# What does terrelysin want from a nanobody?

Our target is terrelysin, a protein from the fungal family Sclerotiniaceae. The site spans strands and neighbouring loops, where hydrophobic side chains lie among charged and polar ones.

Target sequence: MSGKDSSVVIHIKNTMMGGLLEIKNAELKEGKFHEDGNKDVEISAADISKKIATPHTAIDICASASSAGKGLEGSIELYDSGTKICKFTWKDPASGDNDFRVSDFQLGGPYLAIPQGWNRSGSLGRVTVDVMKRE

Starting nanobody (VHH) sequence: QVQLVESGGGLVQAGGSLRLSCTASGYDASKLDFAWYRQAPGKERELVAAIYQEGSPMYADSVKGRFTISRDNTKNTVSLQMDSLKPEDTAVYYCNAFYQDIVRNIITTFWGQGTQVTVSS

Folding the sequences together gives this model.
């Protein structure tokens, strides 16, 4: 028996000089949020949506398929002290290609939040986002 | 479609300087934002500096005051002037370009193959 191990670790670094990174509106269409390194300790979407990072700290968001052979799909919104930066949406389907997108991003605005490190096939893996703000 | 080619890497002694260059082709560079990332052996790739289309720069705290990012849209280049180099700056440096695709409401990104910078003590 084998199944794809759909999973993602999203590591969001606050590299802004002075701002409070906040997760809001975390959702999962498929899968579960959990503790880093411990898929059996589930974290609610509401608790994920309370995560914050002060300057020079980071937020870790871990999600996995509920069981082998199932997919993973979800989203979170990223805020700076009440101001929306963007939305991240990810898919790690049971079959087919993975995807990690940034949307709701203000063209010409003050933020940079580009994800890197995600895998198109297999597990999405570890996705790192360095959040910067221009002055 | 967008191709990024880095140059200017090499070996330099601590306290020295290097200037990295990245040339973009296959797209109007004036419509791109650029960043430099670096990856040291055994470490994650990390953001070093970024520059918006209008020329506003941003820097990681570890390089502020030592590195300067700039762009020249007439040459389709972005550059990273690295001064007061330290052994911990040793890494492969990657050029990154991105733009927002307004029709699809997504961010599209491109990466170069990297250039090695080695700072000896």
């Amino acid at each position: 028996m084998s199944g794809k191990d759909s999973s993602v670790v999203i590591h969001i670094k606050n590299t802004m000089m002075g701002g409070l990174l906040e997760i809001k509106n975390a959702e999962l269409k498929e899968g579960k949020f959990h503790e880093d390194g411990n898929k059996d300790v589930e974290i609610s979407a509401a608790d994920i949506s309370k995560k914050i990072a002060t300057p020079h700290t980071a937020i870790d968001i871990c999600a996995s398929a509920s069981s082998a052979g199932k997919g993973l799909e979800g989203s979170i919104e990223l805020y700076d002290s009440g101001t929306k930066i963007c939305k991240f949406t990810w898919k790690d389907p049971a079959s087919g290609d993975n995807d990690f997108r940034v949307s709701d991003f203000q063209l010409g605005g003050p933020y940079l939040a580009i994800p890197q490190g995600w895998n198109r096939s297999g597990s999405l893996g570890r996705v790192t986002v360095d959040v910067m703000k221009r002055e | 479609q967008v191709q990024l080619v880095e140059s200017g890497g090499g070996l330099v002694q601590a306290g020295g300087s290097l200037r990295l260059s990245c040339t973009a082709s296959g797209y109007d560079a004036s419509k791109l934002d650029f960043a430099w990332y670096r990856q040291a052996p055994g470490k994650e790739r990390e953001l070093v500096a970024a520059i918006y289309q209008e020329g506003s720069p941003m820097y990681a705290d570890s390089v502020k005051g030592r590195f300067t990012i700039s762009r020249d849209n007439t040459k389709n280049t972005v550059s990273l002037q690295m001064d007061s180099l330290k052994p911990e700056d040793t890494a492969v440096y990657y050029c990154n370009a991105f733009y927002q695709d307004i029709v699809r409401n997504i961010i599209t990104t491109f990466w170069g193959q990297g250039t090695q910078v080695t700072v000896s003590s």

Residues are numbered sequentially along each chain, with no antibody numbering scheme. Each variant is built on the best design so far, the incumbent, and compared with it. Every structure and every shift in binding here is computed, and none has been checked by measurement.

## 1. I107K

Is the I107K version a better binder than the starting design?

Prediction: No, it is expected to be poorer.

In CDR3, the binder's I107 rests against the target's V102, F105 and I114. The lysine variant cannot be placed with confidence, so its contacts are unknown, but a charge probably suits this hydrophobic patch badly. Isoleucine stays.

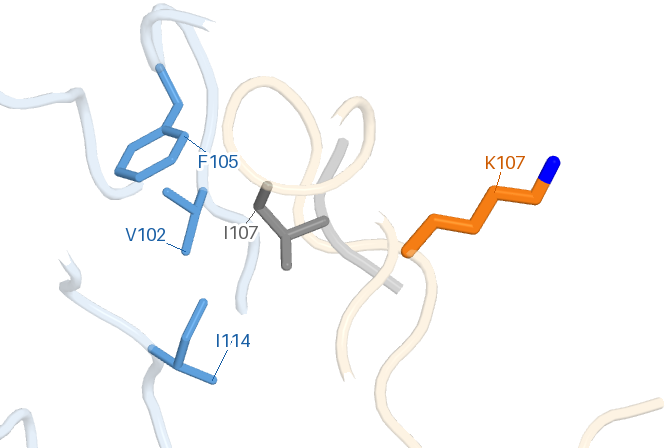
I107K laid onto the earlier design's pose, with the old side chain gray, the new one orange, and target V102, F105 and I114 blue. Each close-up shows one of several predicted models, with close polar atoms joined by dashes; the text goes by what most predictions agree on, which may be fewer bonds.

## 2. M58Q

Is M58Q deleterious to binding?

Prediction: Yes, it is modelled as deleterious.

The binder's M58, in CDR2, lies against target L112, M132, K133 and R134. Glutamine has similar reach but a polar tip, plausibly a poor match for leucine and methionine. No reliable pose emerges to check this, and we keep methionine.

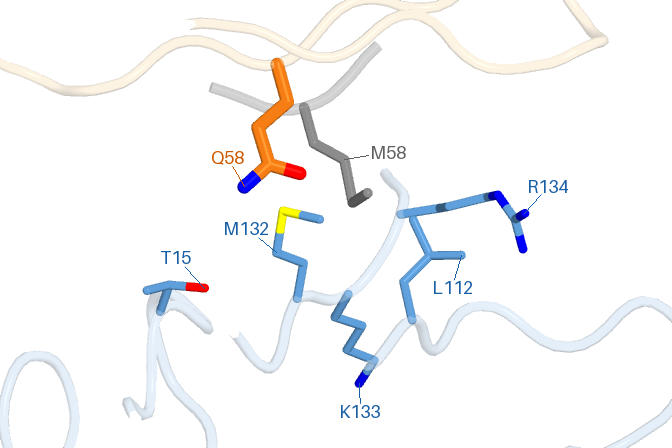
M58Q beside target L112, M132, K133 and R134.

## 3. T109F

What does T109F do to affinity for the target?

Prediction: It lowers the computed affinity sharply.

The binder's T109, in CDR3, only grazes target I114. A large ring might crowd this part of the starting interface, but with the variant's placement uncertain, that is a guess. The starting design stands.

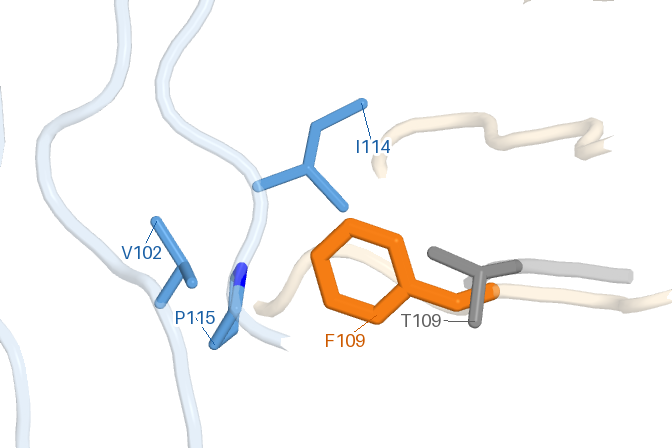
T109F near target V102, I114 and P115.

## 4. M58F

Does M58F affect how the nanobody binds?

Prediction: It seems to, as modelled binding improves.

Phenylalanine keeps methionine's contacts with target L112, M132, K133 and R134 and adds P110 and Y111. Its broad, nonpolar ring probably covers this surface more fully. Binder A50 and Y52 also gain packing, while framework E44 and R45 lose contacts. This variant becomes the incumbent.

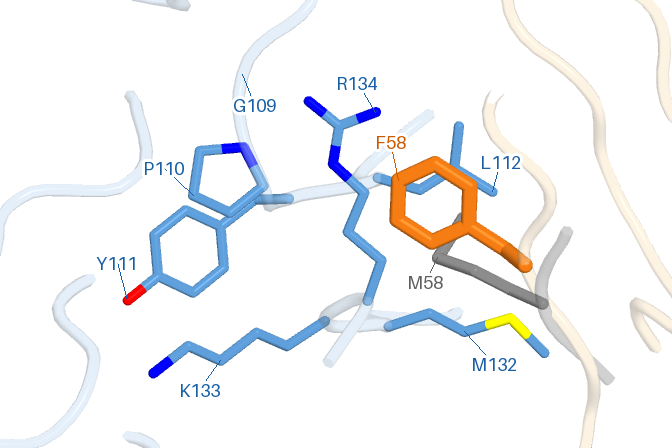
M58F among target P110, Y111, L112, M132, K133 and R134.

## 5. Q100Y+N105G

Does Q100Y+N105G outperform the incumbent?

Prediction: Yes, it is expected to outperform it.

In CDR3, the incumbent's Q100 only brushes target V102, F105 and L107. Tyrosine packs against all three and hydrogen-bonds to the V102 backbone. At binder position 105, asparagine's packing against target S103 gives way to a bond between the glycine backbone and that of target V102, perhaps helped by glycine's flexibility. We cannot divide the credit, and both substitutions carry forward.

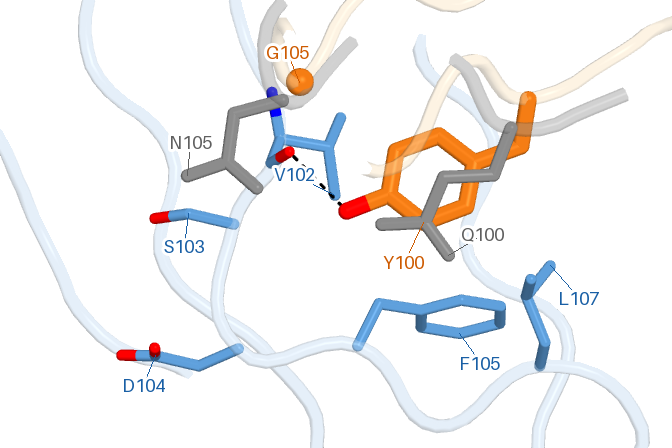
Q100Y+N105G beside target V102, S103, F105 and L107.

## 6. P57E+F58V+Y100E+R104W

Does P57E+F58V+Y100E+R104W make a better binder than the incumbent?

Prediction: No, it is modelled as far poorer.

In the incumbent, P57 skims target R134 and R104 makes a backbone hydrogen bond to target R101, while F58 and Y100 pack broadly. The variant has no dependable pose. Trading those two rings for a small valine and a charged glutamate is a likely cause, though no substitution is isolated. None is kept.

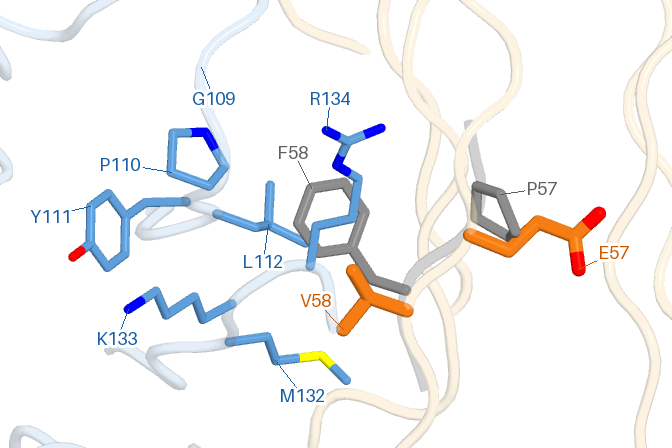
F58V+P57E near target P110, Y111, L112, M132 and R134.

## 7. I107V+T109N

Is I107V+T109N harmful to binding?

Prediction: No, it is computed to be neutral.

Shortening binder I107 to valine keeps target P115 but loses V102 and I114. Where binder T109 makes only glancing contacts, asparagine hydrogen-bonds to the backbone of target P115 and packs against Q116. Binder L47 and N96 lose hydrogen bonds. Gains and losses may cancel, and the incumbent stays.

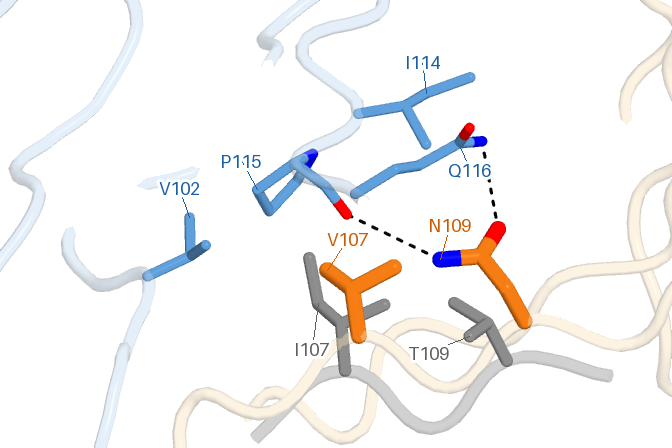
I107V+T109N beside target V102, I114, P115 and Q116.

## 8. I107V

What does I107V alone do to affinity?

Prediction: It leaves the expected affinity about the same.

Valine holds on to target V102 and P115 but gives up I114, while binder E44 and T109 gain contacts. Set beside the lysine result, this suggests that nonpolar character matters more here than exact size. The substitution is not adopted.

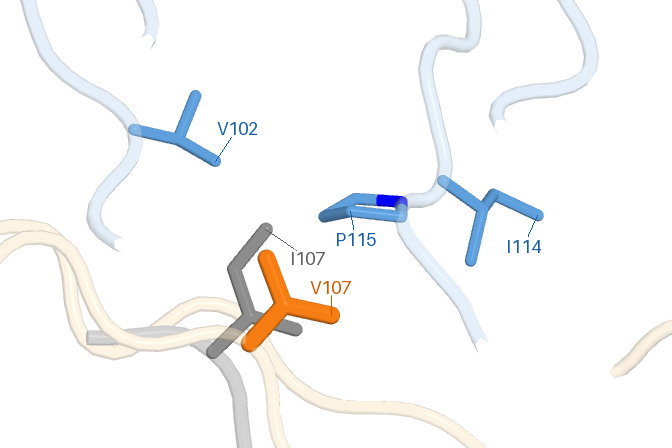
I107V with target V102, I114 and P115.

## 9. S56L+F58M+F98L+R104M

Does S56L+F58M+F98L+R104M have any effect on binding?

Prediction: It seems to, as computed binding weakens greatly.

In CDR2, leucine cannot make the hydrogen bond from binder S56 to target R134, and methionine at 58 loses target P110 and K133. In CDR3, leucine at 98 keeps target I114 but loses L112, while position 104 retains its backbone bond. The salt bridge from binder E54 to target R134 also goes. These losses probably add up, and we discard the variant.

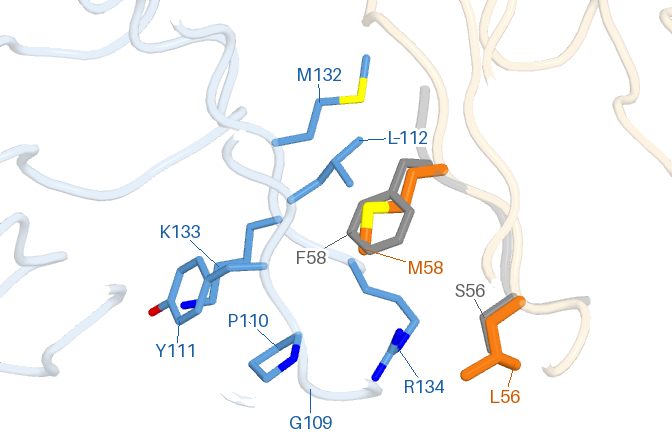
F58M+S56L among target P110, Y111, L112, M132, K133 and R134.

## 10. S56Y+F58L

Does the S56Y+F58L variant outperform the incumbent?

Prediction: No, it is expected to underperform by a wide margin.

Tyrosine at binder position 56 leans on target R134 without serine's hydrogen bond. Leucine at 58 retains only target M132 from the whole surface phenylalanine covers, which suggests that hydrophobicity alone is not enough. Either substitution could contribute, and neither is kept.

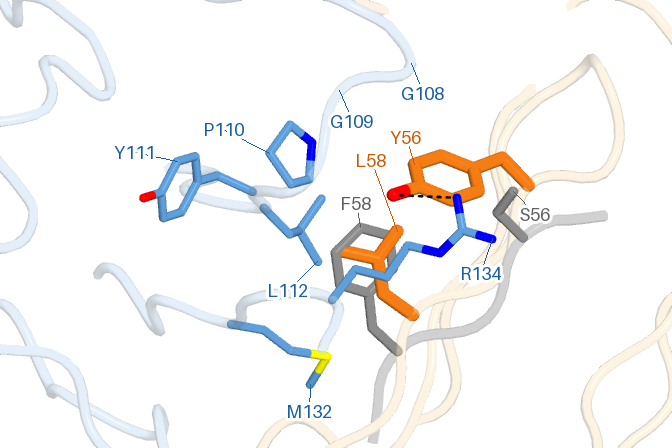
F58L+S56Y near target P110, Y111, L112, M132 and R134.

## 11. Y52L+R104T

Is the Y52L+R104T version a better binder than the incumbent?

Prediction: Yes, it is modelled as the better binder.

The binder's Y52, in CDR2, packs against target G108 and L112 and hydrogen-bonds to the Y111 backbone, whereas leucine scarcely reaches L112. Threonine at 104 preserves the backbone bond to target R101. Elsewhere, binder E44 gains a hydrogen bond to target H11, and binder I106 meets target W118. Contacts at the substituted positions do not explain the gain, but both substitutions carry forward.

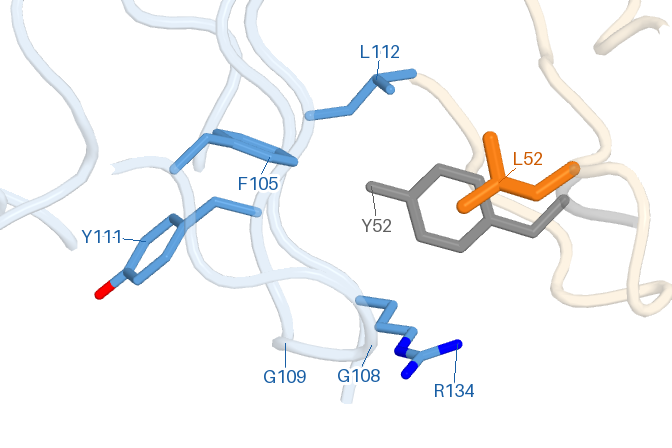
Y52L beside target G108, Y111 and L112.

## 12. I107F+T109F

Is I107F+T109F deleterious to binding?

Prediction: No, the pair is expected to be neutral.

Phenylalanine at binder position 107 touches target V102, I114 and P115, just as isoleucine does. The ring at 109 keeps target Q116 and adds I114 and P115, to no net benefit. Recall how badly T109F fares alone in the starting design: its effect apparently depends on the rest of the binder. The incumbent stands.

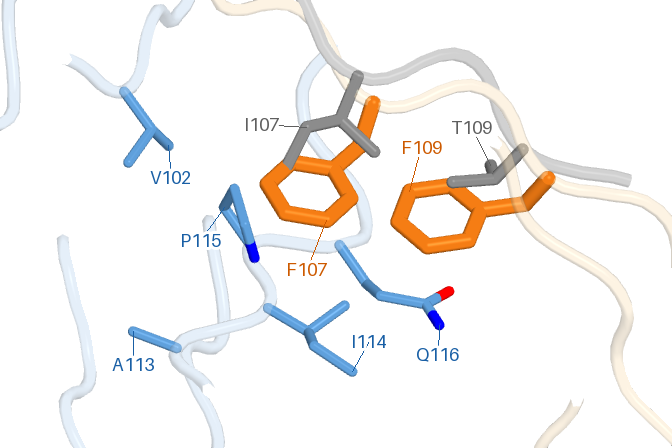
I107F+T109F against target V102, I114, P115 and Q116.

## 13. D33N

What does D33N do to affinity for terrelysin?

Prediction: It leaves the modelled affinity essentially unchanged.

The binder's D33, in CDR1, has no lasting contact with the target, and uncharged asparagine merely grazes target L107. That leucine gains binder L52 as a partner but loses binder I102. The charge at 33 seems to matter little, and we stay with the incumbent.

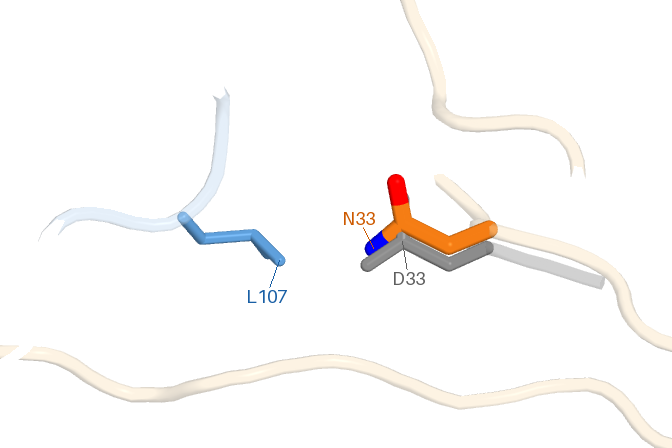
D33N near target L107.

## 14. A50T+Y100S

Does A50T+Y100S affect how the nanobody binds?

Prediction: It seems to, as modelled binding weakens.

Threonine at CDR2 position 50 packs against target L112, which alanine hardly reaches. Serine at 100, however, loses tyrosine's packing against target V102 and L107 and its bond to the V102 backbone. Serine's hydroxyl probably sits on too short a side chain, and that loss may outweigh the new contact. Neither substitution is kept.

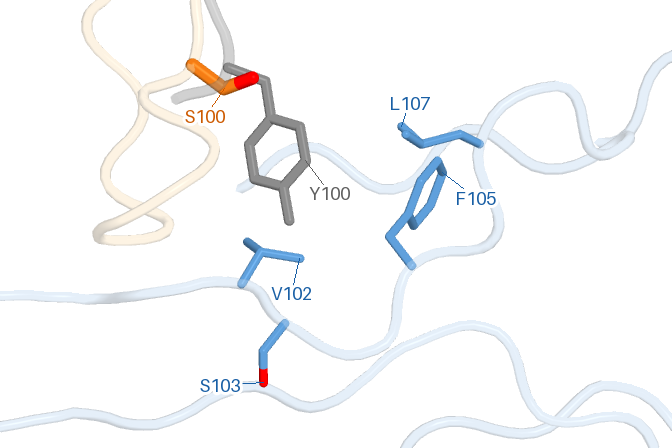
Y100S beside target V102, F105 and L107.

## 15. F58L+T104E

Does F58L+T104E outperform the incumbent at binding?

Prediction: No, it is computed to fall far short.

Glutamate at binder position 104 keeps the backbone bond to target R101 and adds a salt bridge. Leucine at 58, though, loses target P110, Y111 and L112, keeping M132, K133 and R134. The missing ring is the likelier cause, given the other variants that remove it. The incumbent remains.

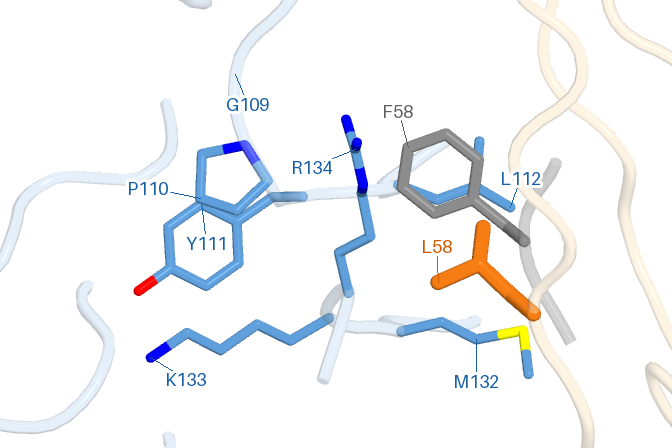
F58L among target P110, Y111, L112, M132, K133 and R134.

## 16. D33N+E54S+I107V+T109N

Does D33N+E54S+I107V+T109N make a better binder than the incumbent?

Prediction: Yes, it is expected to bind better.

Asparagine at binder position 109 trades packing against target Q116 for a bond to the P115 backbone. Valine at 107 keeps target I114 and P115 but loses V102. Binder N33 brushes target L107, and position 54 has no stable contact before or after. Binder E44 gains a salt bridge to target K13, while binder Y37 and N96 release target Q116.

Since D33N and I107V+T109N are neutral in earlier variants, the gain may come from E54S, the combination or the changed background. All four substitutions carry forward.

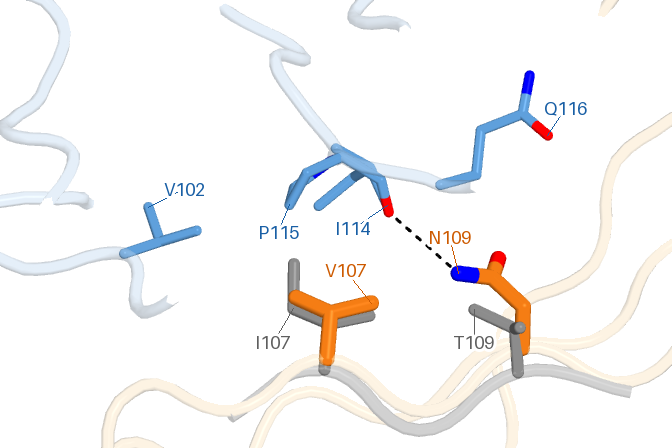
I107V+T109N with target V102, I114, P115 and Q116.

## 17. Y59K+G105S

Is Y59K+G105S harmful to binding?

Prediction: No, it is modelled as neutral.

At CDR2 position 59, tyrosine and lysine alike only skim target M132. Serine at binder position 105 keeps the backbone bond with target V102 and adds packing against S103, so that bond apparently does not require glycine. Neither substitution is adopted.

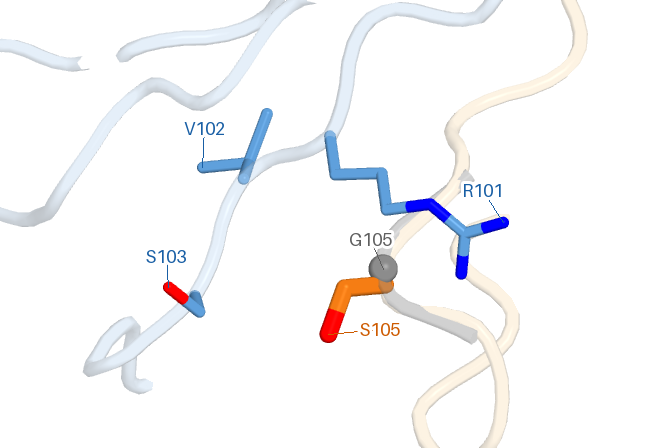
G105S beside target R101, V102 and S103.

## The resulting design and its lessons

The best design overall is variant 16, predicted to bind far better than the start. It carries D33N+Y52L+E54S+M58F+Q100Y+R104T+N105G+I107V+T109N, and its interface is modelled with confidence.

Final sequence: QVQLVESGGGLVQAGGSLRLSCTASGYDASKLNFAWYRQAPGKERELVAAILQSGSPFYADSVKGRFTISRDNTKNTVSLQMDSLKPEDTAVYYCNAFYYDIVTGIVTNFWGQGTQVTVSS

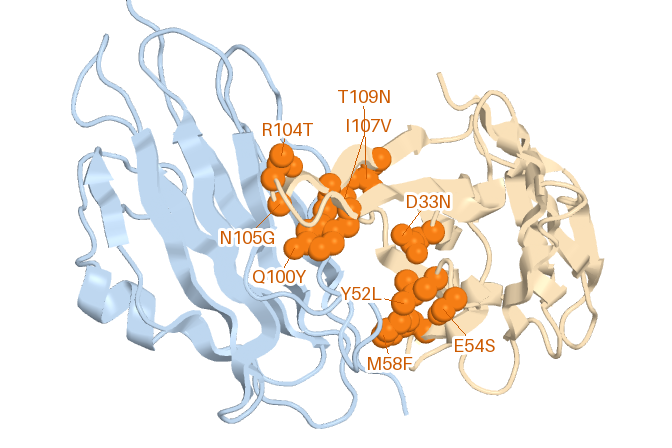
The whole final complex, with the target pale blue, the binder pale orange, and side chains that differ from the start as orange spheres.

So what does terrelysin want? The predictions most clearly favor phenylalanine at binder position 58, spanning target P110 to L112 and M132 to R134. It helps on its own, and every variant that removes it fares far worse, although always alongside other substitutions. They also favor tyrosine at binder position 100, against target V102, F105 and L107, on the evidence of paired substitutions.

Around these rings, the favored design hydrogen-bonds from binder S56 to target R134 and from binder N109 to the backbone of target P115, while binder F98 rests on target I114. None of those choices is tested alone. Binder position 107 appears to need a nonpolar side chain, with latitude in size. Binder positions 104 and 105 make backbone bonds to target R101 and V102 that survive changes of side chain. The framework contributes too, including salt bridges from binder E44 to target K13 and R126.

The predictions argue against lysine at binder position 107, a polar or smaller residue at 58, and probably the loss of the ring at 100. Bulk at 109 is risky, being costly in one setting and merely tolerated in another. Above all, they favor preserving the aromatic packing at 58 and 100, whose loss is never offset here by a new contact elsewhere.